# Side-chain changes in a nanobody against UPF0235 protein AMJ83_07350

The target is UPF0235 protein AMJ83_07350, from Bacteria division WOR-3.

Target sequence: MYLRIRVVPRSKQTEIKELAHNHLRVRVLSPPTDNRANKELVAILARYYNKPESSISIKKGLKSRDKLVEIQD

Starting nanobody, numbered sequentially along the chain: DVQLVESGGGLVQPGGSLRLSCAASGRTFSNYAMGWFRQAPGKEREFVVAISTDGSTEDAVSLEGRFTISRDNAKNTVYLQINSLRPEDTAVYYCASGPIFRLASGSFRLIILYWGQGTLVTVSS

Here is the predicted structure of the unmutated complex.
Amino acid sequence: MYLRIRVVPRSKQTEIKELAHNHLRVRVLSPPTDNRANKELVAILARYYNKPESSISIKKGLKSRDKLVEIQD
Amino acid sequence: DVQLVESGGGLVQPGGSLRLSCAASGRTFSNYAMGWFRQAPGKEREFVVAISTDGSTEDAVSLEGRFTISRDNAKNTVYLQINSLRPEDTAVYYCASGPIFRLASGSFRLIILYWGQGTLVTVSS
């Protein structure tokens, strides 16, 4: 399964909002300039989709707020 | 690191009331929604009520409004007020914390990152 993710780093609150089918805006607390935002994103998605973190990979946009994320079944 | 510690469980009579507390450490109250779940013996854990960071609440319709959540940001504590207790309310009650999933309707669901240890409520005559 592939997700298009718009990440909003340095947010005061955490939130997932569905923008369209498999297109999410994800507000995270972590800053964008290190691995923390990416790690926080993966943790949130793992809990929401009830999948292990190891099944979730950022395929495109590792350093971008617009990401393509794969969740393996 | 986030820790959630429930308290206030115990034995109560049917028709009574009980207030549970959940003390949080870390950044839970400024950044995460809070909620309550319960697990009766032999049943799956079920949603009871949640409160978002903006104070809006969601509750399980089947519980008929008998369960009220509130938060005290100064004390980093969330409360569950349980009224008109029934024997079927007997369960371990868990505090939970995490982000929300915002629906198009404006309502929300709690996504759980952290669980408390639970506090037992027994309703018996």

Every structure and binding outcome described here comes from computation rather than experiment.

## 1. Candidate I111M

The predicted verdict on I111M in the binder is weaker binding. In the starting design, our first lead, Ile111 of the CDR3 loop rests against the target's strand residue Ile16 and helix residues Arg47 and Tyr48. With methionine, the complex cannot be modelled reliably. Both side chains are hydrophobic, so the compact, branched shape of isoleucine may be what matters.

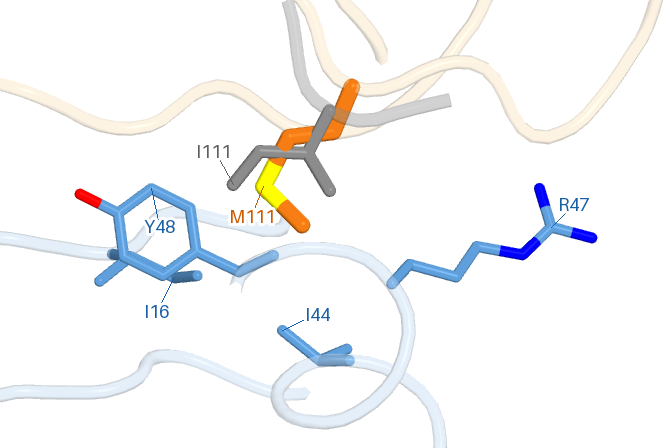
I111M beside target Ile16, Ile44, Arg47 and Tyr48, with the old side chain gray, the new one orange and target residues blue. The close-ups each come from a single predicted structure, whose polar contacts are dashed; the discussion ignores those that don't recur across predictions.

## 2. Candidate Y32F

With Y32F, the binder is expected to bind about as tightly as the current lead. Tyr32, in CDR1, lies against target Thr14 and Leu29, and phenylalanine does the same. The ring seems sufficient without its hydroxyl, but the mutation brings no gain and is not kept.

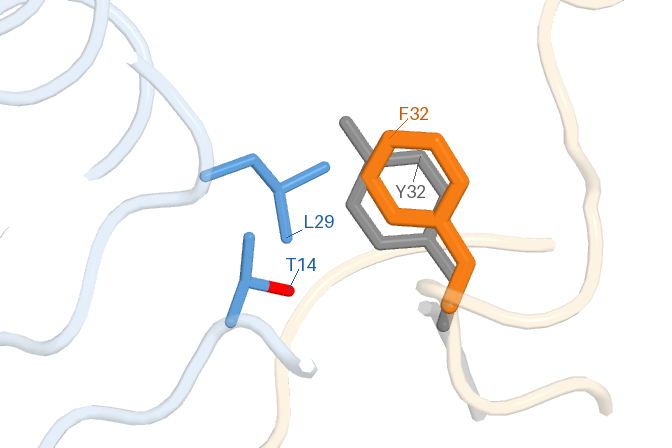
Y32F with target Thr14 and Leu29.

## 3. Candidate Y32M, F101Y, I111L

If Y32M, F101Y and I111L are made, binding is predicted to be poorer. Besides altering the two sites just discussed, this adds a hydroxyl to Phe101 in CDR3, which contacts target Ile16, Glu18 and Tyr48. No dependable arrangement of the complex emerges, and this candidate alone cannot tell us which mutation is responsible.

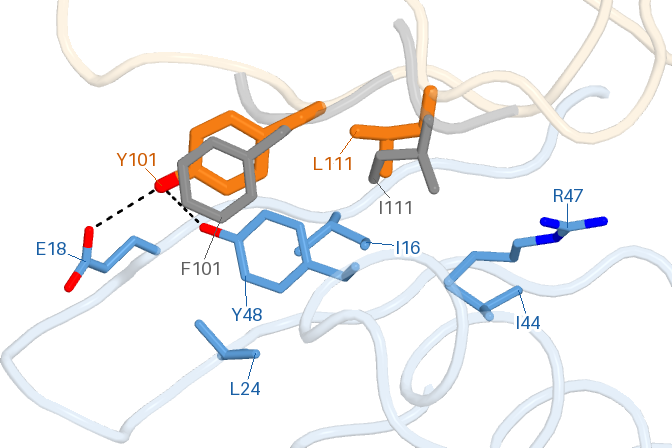
F101Y and I111L among target Ile16, Glu18, Leu24, Ile44, Arg47 and Tyr48.

## 4. Candidate I100H, R102G

In the calculations, I100H with R102G is predicted to weaken binding. Both original CDR3 residues touch target Glu15 and form backbone hydrogen bonds with target Ile16, and Arg102 makes a salt bridge to Glu15. The mutant's placement is uncertain. Glycine removes the charge and loosens the backbone, which could disturb pairing with the target strand, though the histidine may also contribute.

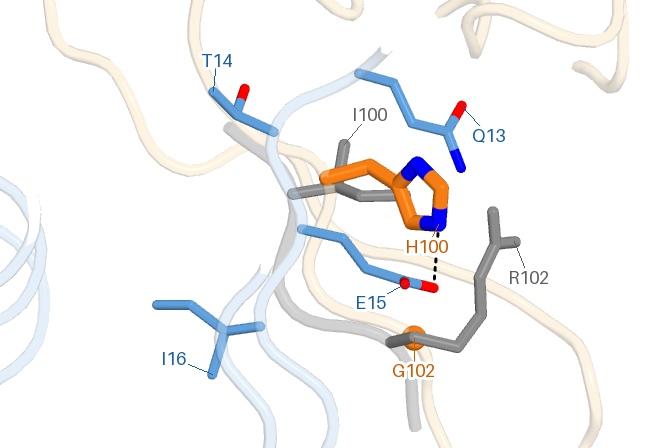
I100H and R102G beside target Gln13, Thr14, Glu15 and Ile16.

## 5. Candidate I111L

If the binder undergoes I111L alone, its complex is expected to form less readily. Leucine is an isomer of isoleucine, branching one carbon farther from the backbone, yet it yields no trustworthy bound structure. Together with the methionine result, this suggests that the surface formed by target Ile16, Arg47 and Tyr48 selects for shape as well as hydrophobicity.

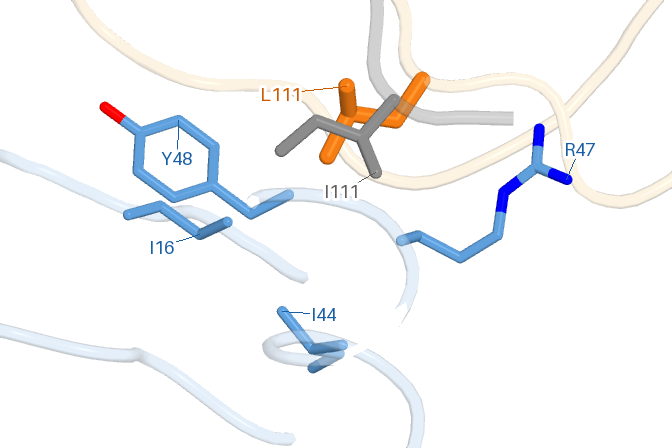
I111L with target Ile16, Ile44, Arg47 and Tyr48.

## 6. Candidate Y32R

For Y32R, the computed verdict is that binding worsens. The binder's ring against target Thr14 and Leu29 gives way to a flexible, charged chain, and the binding geometry becomes uncertain. Since phenylalanine is tolerated, this patch plausibly prefers an uncharged aromatic partner. The starting design remains the current lead.

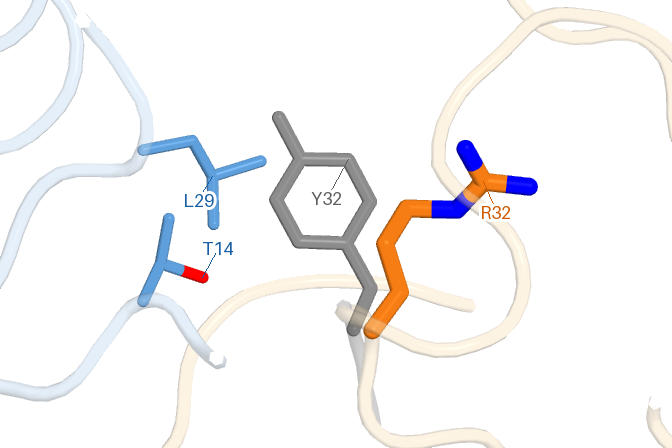
Y32R with target Thr14 and Leu29.

## 7. Candidate N31S

With N31S, the binder is expected to bind more tightly. Asn31 in CDR1 hydrogen-bonds to the backbone of target Lys12, bonds through its own backbone to target Thr14, and touches target Leu29. Serine preserves all of this, so the contacts do not explain the gain, although a smaller polar group may fit more easily. This candidate becomes the current lead.

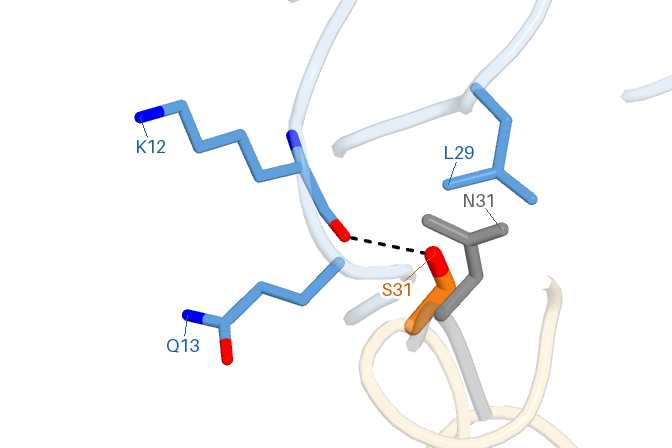
N31S near target Lys12, Gln13 and Leu29.

## 8. Candidate R109F, I112L

If R109F and I112L are made, modelled binding is poorer than for the current lead. In CDR3, Arg109 only grazes target Tyr48, and phenylalanine finds no lasting contact. The backbone of Ile112 hydrogen-bonds to target Arg47, whereas Leu112 merely brushes it. Losing that bond may matter, but the two mutations are not separated.

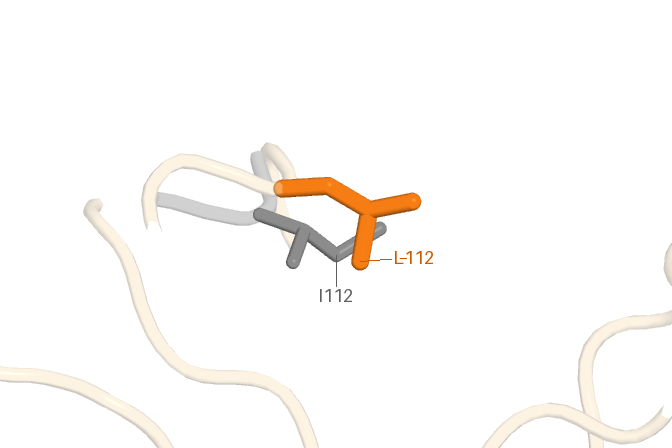
I112L, with no target residue near enough to be drawn.

## 9. Candidate F101V, I111K, I112Y

Together, F101V, I111K and I112Y are predicted to weaken binding greatly. In the current lead, Phe101 meets target Ile16, Glu18, Leu24 and Tyr48, while Ile111 and Ile112 engage the target helix. The mutant cannot be placed reliably. Lysine would bring positive charge beside target Arg47, at a position already sensitive to mild changes, but any of the mutations could contribute.

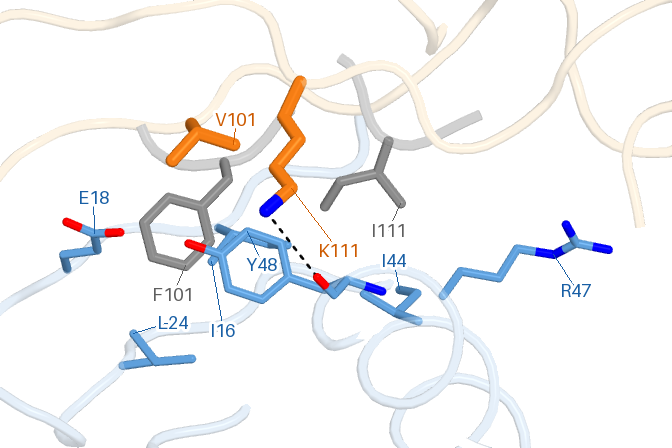
F101V and I111K among target Ile16, Glu18, Leu24, Ile44, Arg47 and Tyr48.

## 10. Candidate R102W

If the binder undergoes R102W, the complex is predicted to form more readily. Tryptophan trades the salt bridge with target Glu15 for a hydrogen bond, keeps the backbone bonds to target Ile16 and Glu18, and leans on target Lys17. A broad, neutral ring probably suits that lysine better than another positive charge does.

Elsewhere, binder Ala104 gains contact with target Glu18. The binder loses a Ser31 backbone bond to target Thr14, along with the packing of Tyr32 against target Leu29 and Ile100 against target Glu15. R102W joins N31S in the current lead.

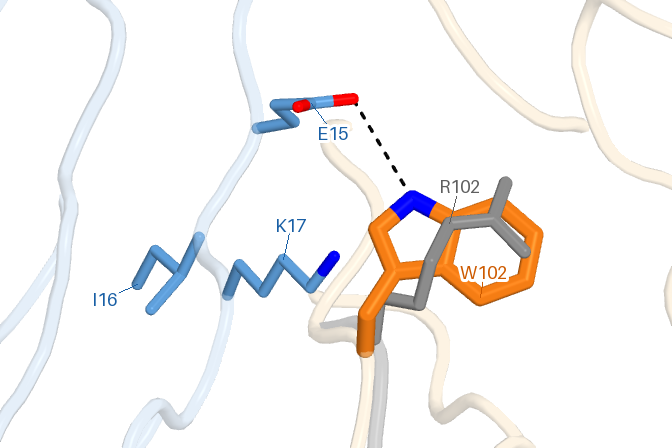
R102W alongside target Glu15, Ile16 and Lys17.

## 11. Candidate L103Q

The predicted verdict on L103Q is much weaker binding. Leu103 in CDR3 has only glancing contact with target Glu18 and Tyr48, and glutamine retains just the light touch on Glu18. So small a difference hardly explains the outcome. Perhaps the hydrophobic leucine helps hold the loop in its binding shape.

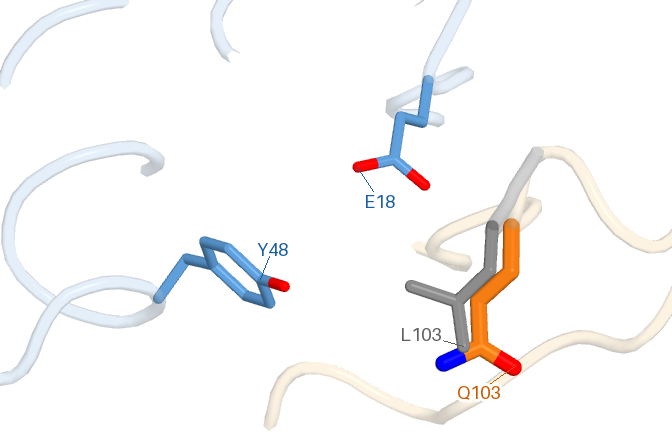
L103Q near target Glu18 and Tyr48.

## 12. Candidate S31I

With S31I, the binder is expected to bind roughly as tightly as the current lead. Serine's hydrogen bond to the backbone of target Lys12 disappears, and isoleucine only skims target Lys12, Gln13 and Thr14. That bond therefore seems dispensable in this background. The current lead keeps Ser31.

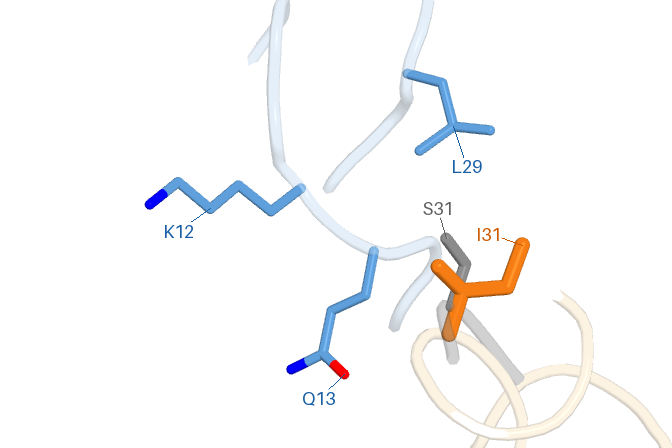
S31I near target Lys12, Gln13 and Leu29.

## 13. Candidate L103N, I112E

If L103N and I112E are made, binding is expected to be far poorer. Asn103 has no persistent target contact, and Glu112 loses the backbone bond to target Arg47, scarcely reaching it despite their opposite charges. Binder Trp102 also loses its hydrogen bond to target Glu15. Added packing by binder Tyr32 on target Leu29 and binder Arg109 on target Tyr48 does not compensate. A polar residue at 103 is again a suspect, though not isolated here.

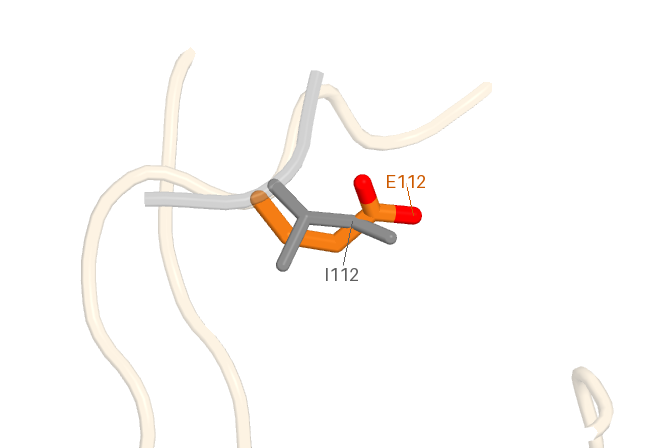
I112E, with no target residue within drawing distance.

## 14. Candidate F101H

The calculations predict that F101H weakens binding sharply. Phe101 occupies a largely hydrophobic patch, touching target Ile16, Leu24 and Tyr48 as well as Glu18. Histidine gives no dependable model of the complex. Its ring is aromatic but much more polar, and may be costly to bury here.

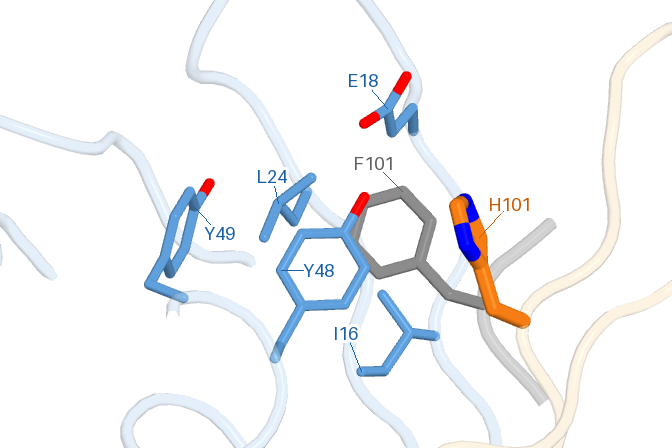
F101H among target Ile16, Glu18, Leu24, Tyr48 and Tyr49.

## 15. Candidate T53I, I100M, I111S

If the binder undergoes T53I, I100M and I111S, the complex is expected to form far less readily. Thr53 in CDR2 touches and hydrogen-bonds to target Gln13, Ile100 pairs with the backbone of target Ile16, and Ile111 spans the target's strand and helix. The new contacts cannot be assigned with confidence. Losing the hydroxyl at 53 or the hydrophobic bulk at 111 could each hurt, and an effect of methionine is not excluded.

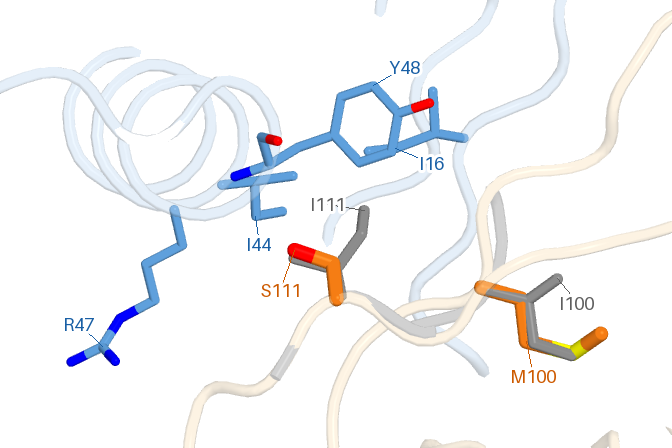
I111S and I100M with target Ile16, Ile44, Arg47 and Tyr48.

## 16. Candidate F101K, L103M

For F101K with L103M, the computed verdict is a large loss of binding. No reliable bound arrangement is found. Lysine would put a charge where Phe101 meets target Ile16, Leu24 and Tyr48, a cost that nearby target Glu18 may not repay. Replacing the sensitive Leu103 could add to the damage.

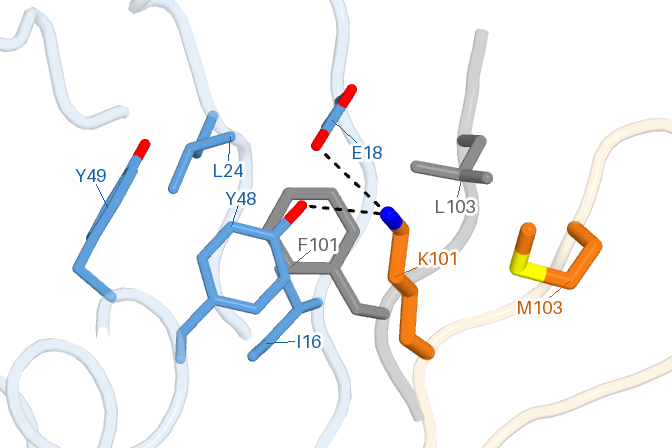
F101K and L103M with target Ile16, Glu18, Leu24, Tyr48 and Tyr49.

## 17. Candidate I100T, A104L

With I100T and A104L, the binder is expected to bind more tightly. Thr100 keeps the backbone bond to target Ile16. Leu104, also in CDR3, retains alanine's backbone bond and packing with target Glu18, and extends to target Leu19 and Ala20, while binder Phe101 loses touch with target Leu24. Wider coverage of the strand is a plausible source of the gain, although neither mutation is tested alone. Both enter the current lead.

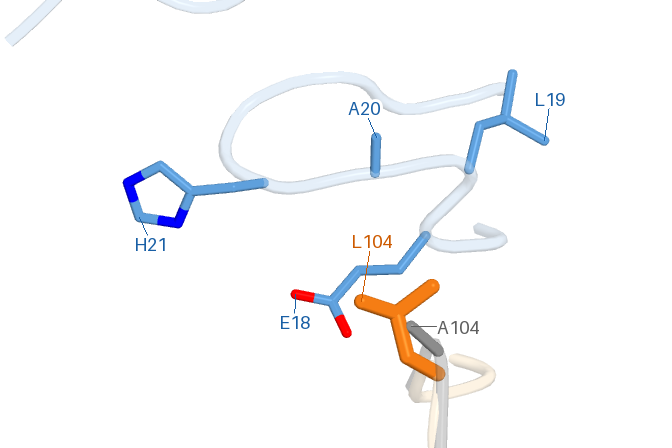
A104L beside target Glu18, Leu19, Ala20 and His21.

## 18. Candidate P99F, F101V, L113E

If P99F, F101V and L113E are made, binding is predicted to be better. In CDR3, Pro99 touches target Thr14 and Ile44, and phenylalanine additionally reaches Ile16 and Arg47. Val101 keeps contact with target Ile16 and Tyr48 but gives up Glu18. Leu113 had packing and a backbone bond with target Arg47, which Glu113 only grazes, so we cannot claim a salt bridge.

Binder Ser31 also loses its backbone pairing with target Thr14 and its contact with Leu29, and binder Ile111 leaves target Ile16. The larger residue at 99 may complement the smaller one at 101, but no single mutation can be credited. F101V also appears in candidate 9, which shows how much an outcome can depend on accompanying changes. All three mutations are kept.

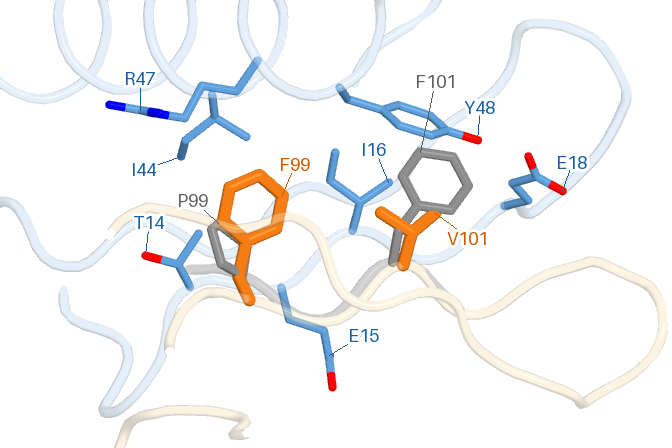
P99F and F101V with target Thr14, Glu15, Ile16, Glu18, Ile44, Arg47 and Tyr48.

## The final design and what the predictions favor

Candidate 18 is the best design overall, carrying N31S, P99F, I100T, F101V, R102W, A104L and L113E. It is predicted to bind far better than the starting nanobody, and its interface is modelled with confidence.

Final sequence: DVQLVESGGGLVQPGGSLRLSCAASGRTFSSYAMGWFRQAPGKEREFVVAISTDGSTEDAVSLEGRFTISRDNAKNTVYLQINSLRPEDTAVYYCASGFTVWLLSGSFRLIIEYWGQGTLVTVSS

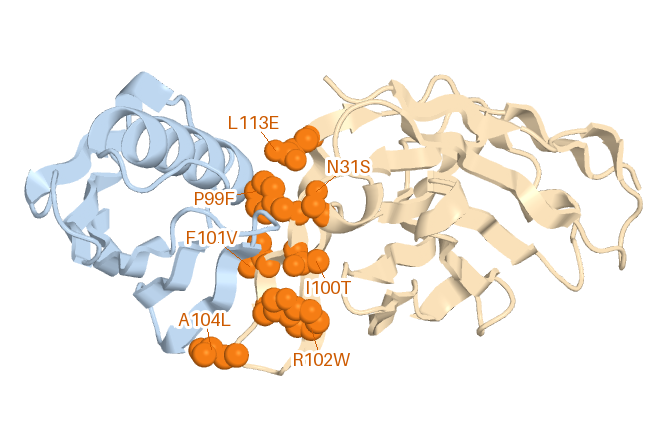
The whole final complex, with the target pale blue, the binder pale orange and side chains that differ from the start as orange spheres.

The predictions favor a binder whose CDR3 runs along the target strand, with the backbone at positions 100, 102 and 104 hydrogen-bonding to target Ile16 and Glu18. Position 100 accommodates isoleucine or threonine. Tryptophan is preferred over arginine at 102, facing target Glu15 and Lys17, and the best designs have a leucine at 104 that reaches target Leu19 and Ala20.

Toward target Ile16 and the helix bearing Ile44, Arg47 and Tyr48, the predictions favor nonpolar side chains: phenylalanine at 99 with valine at 101, and isoleucine at 111. They also support keeping Leu103, despite its slight contact, and Ile112, whose backbone bonds to target Arg47. Outside CDR3, the favored binder has a small serine at 31, an aromatic ring at 32 and Thr53 hydrogen-bonded to target Gln13.

The changes to avoid are polar or charged residues at 101 and 103, arginine at 32, and even conservative replacements of Ile111. Glycine at 102 and substitutions at 53 or 112 also deserve caution, although they are tested only alongside other mutations.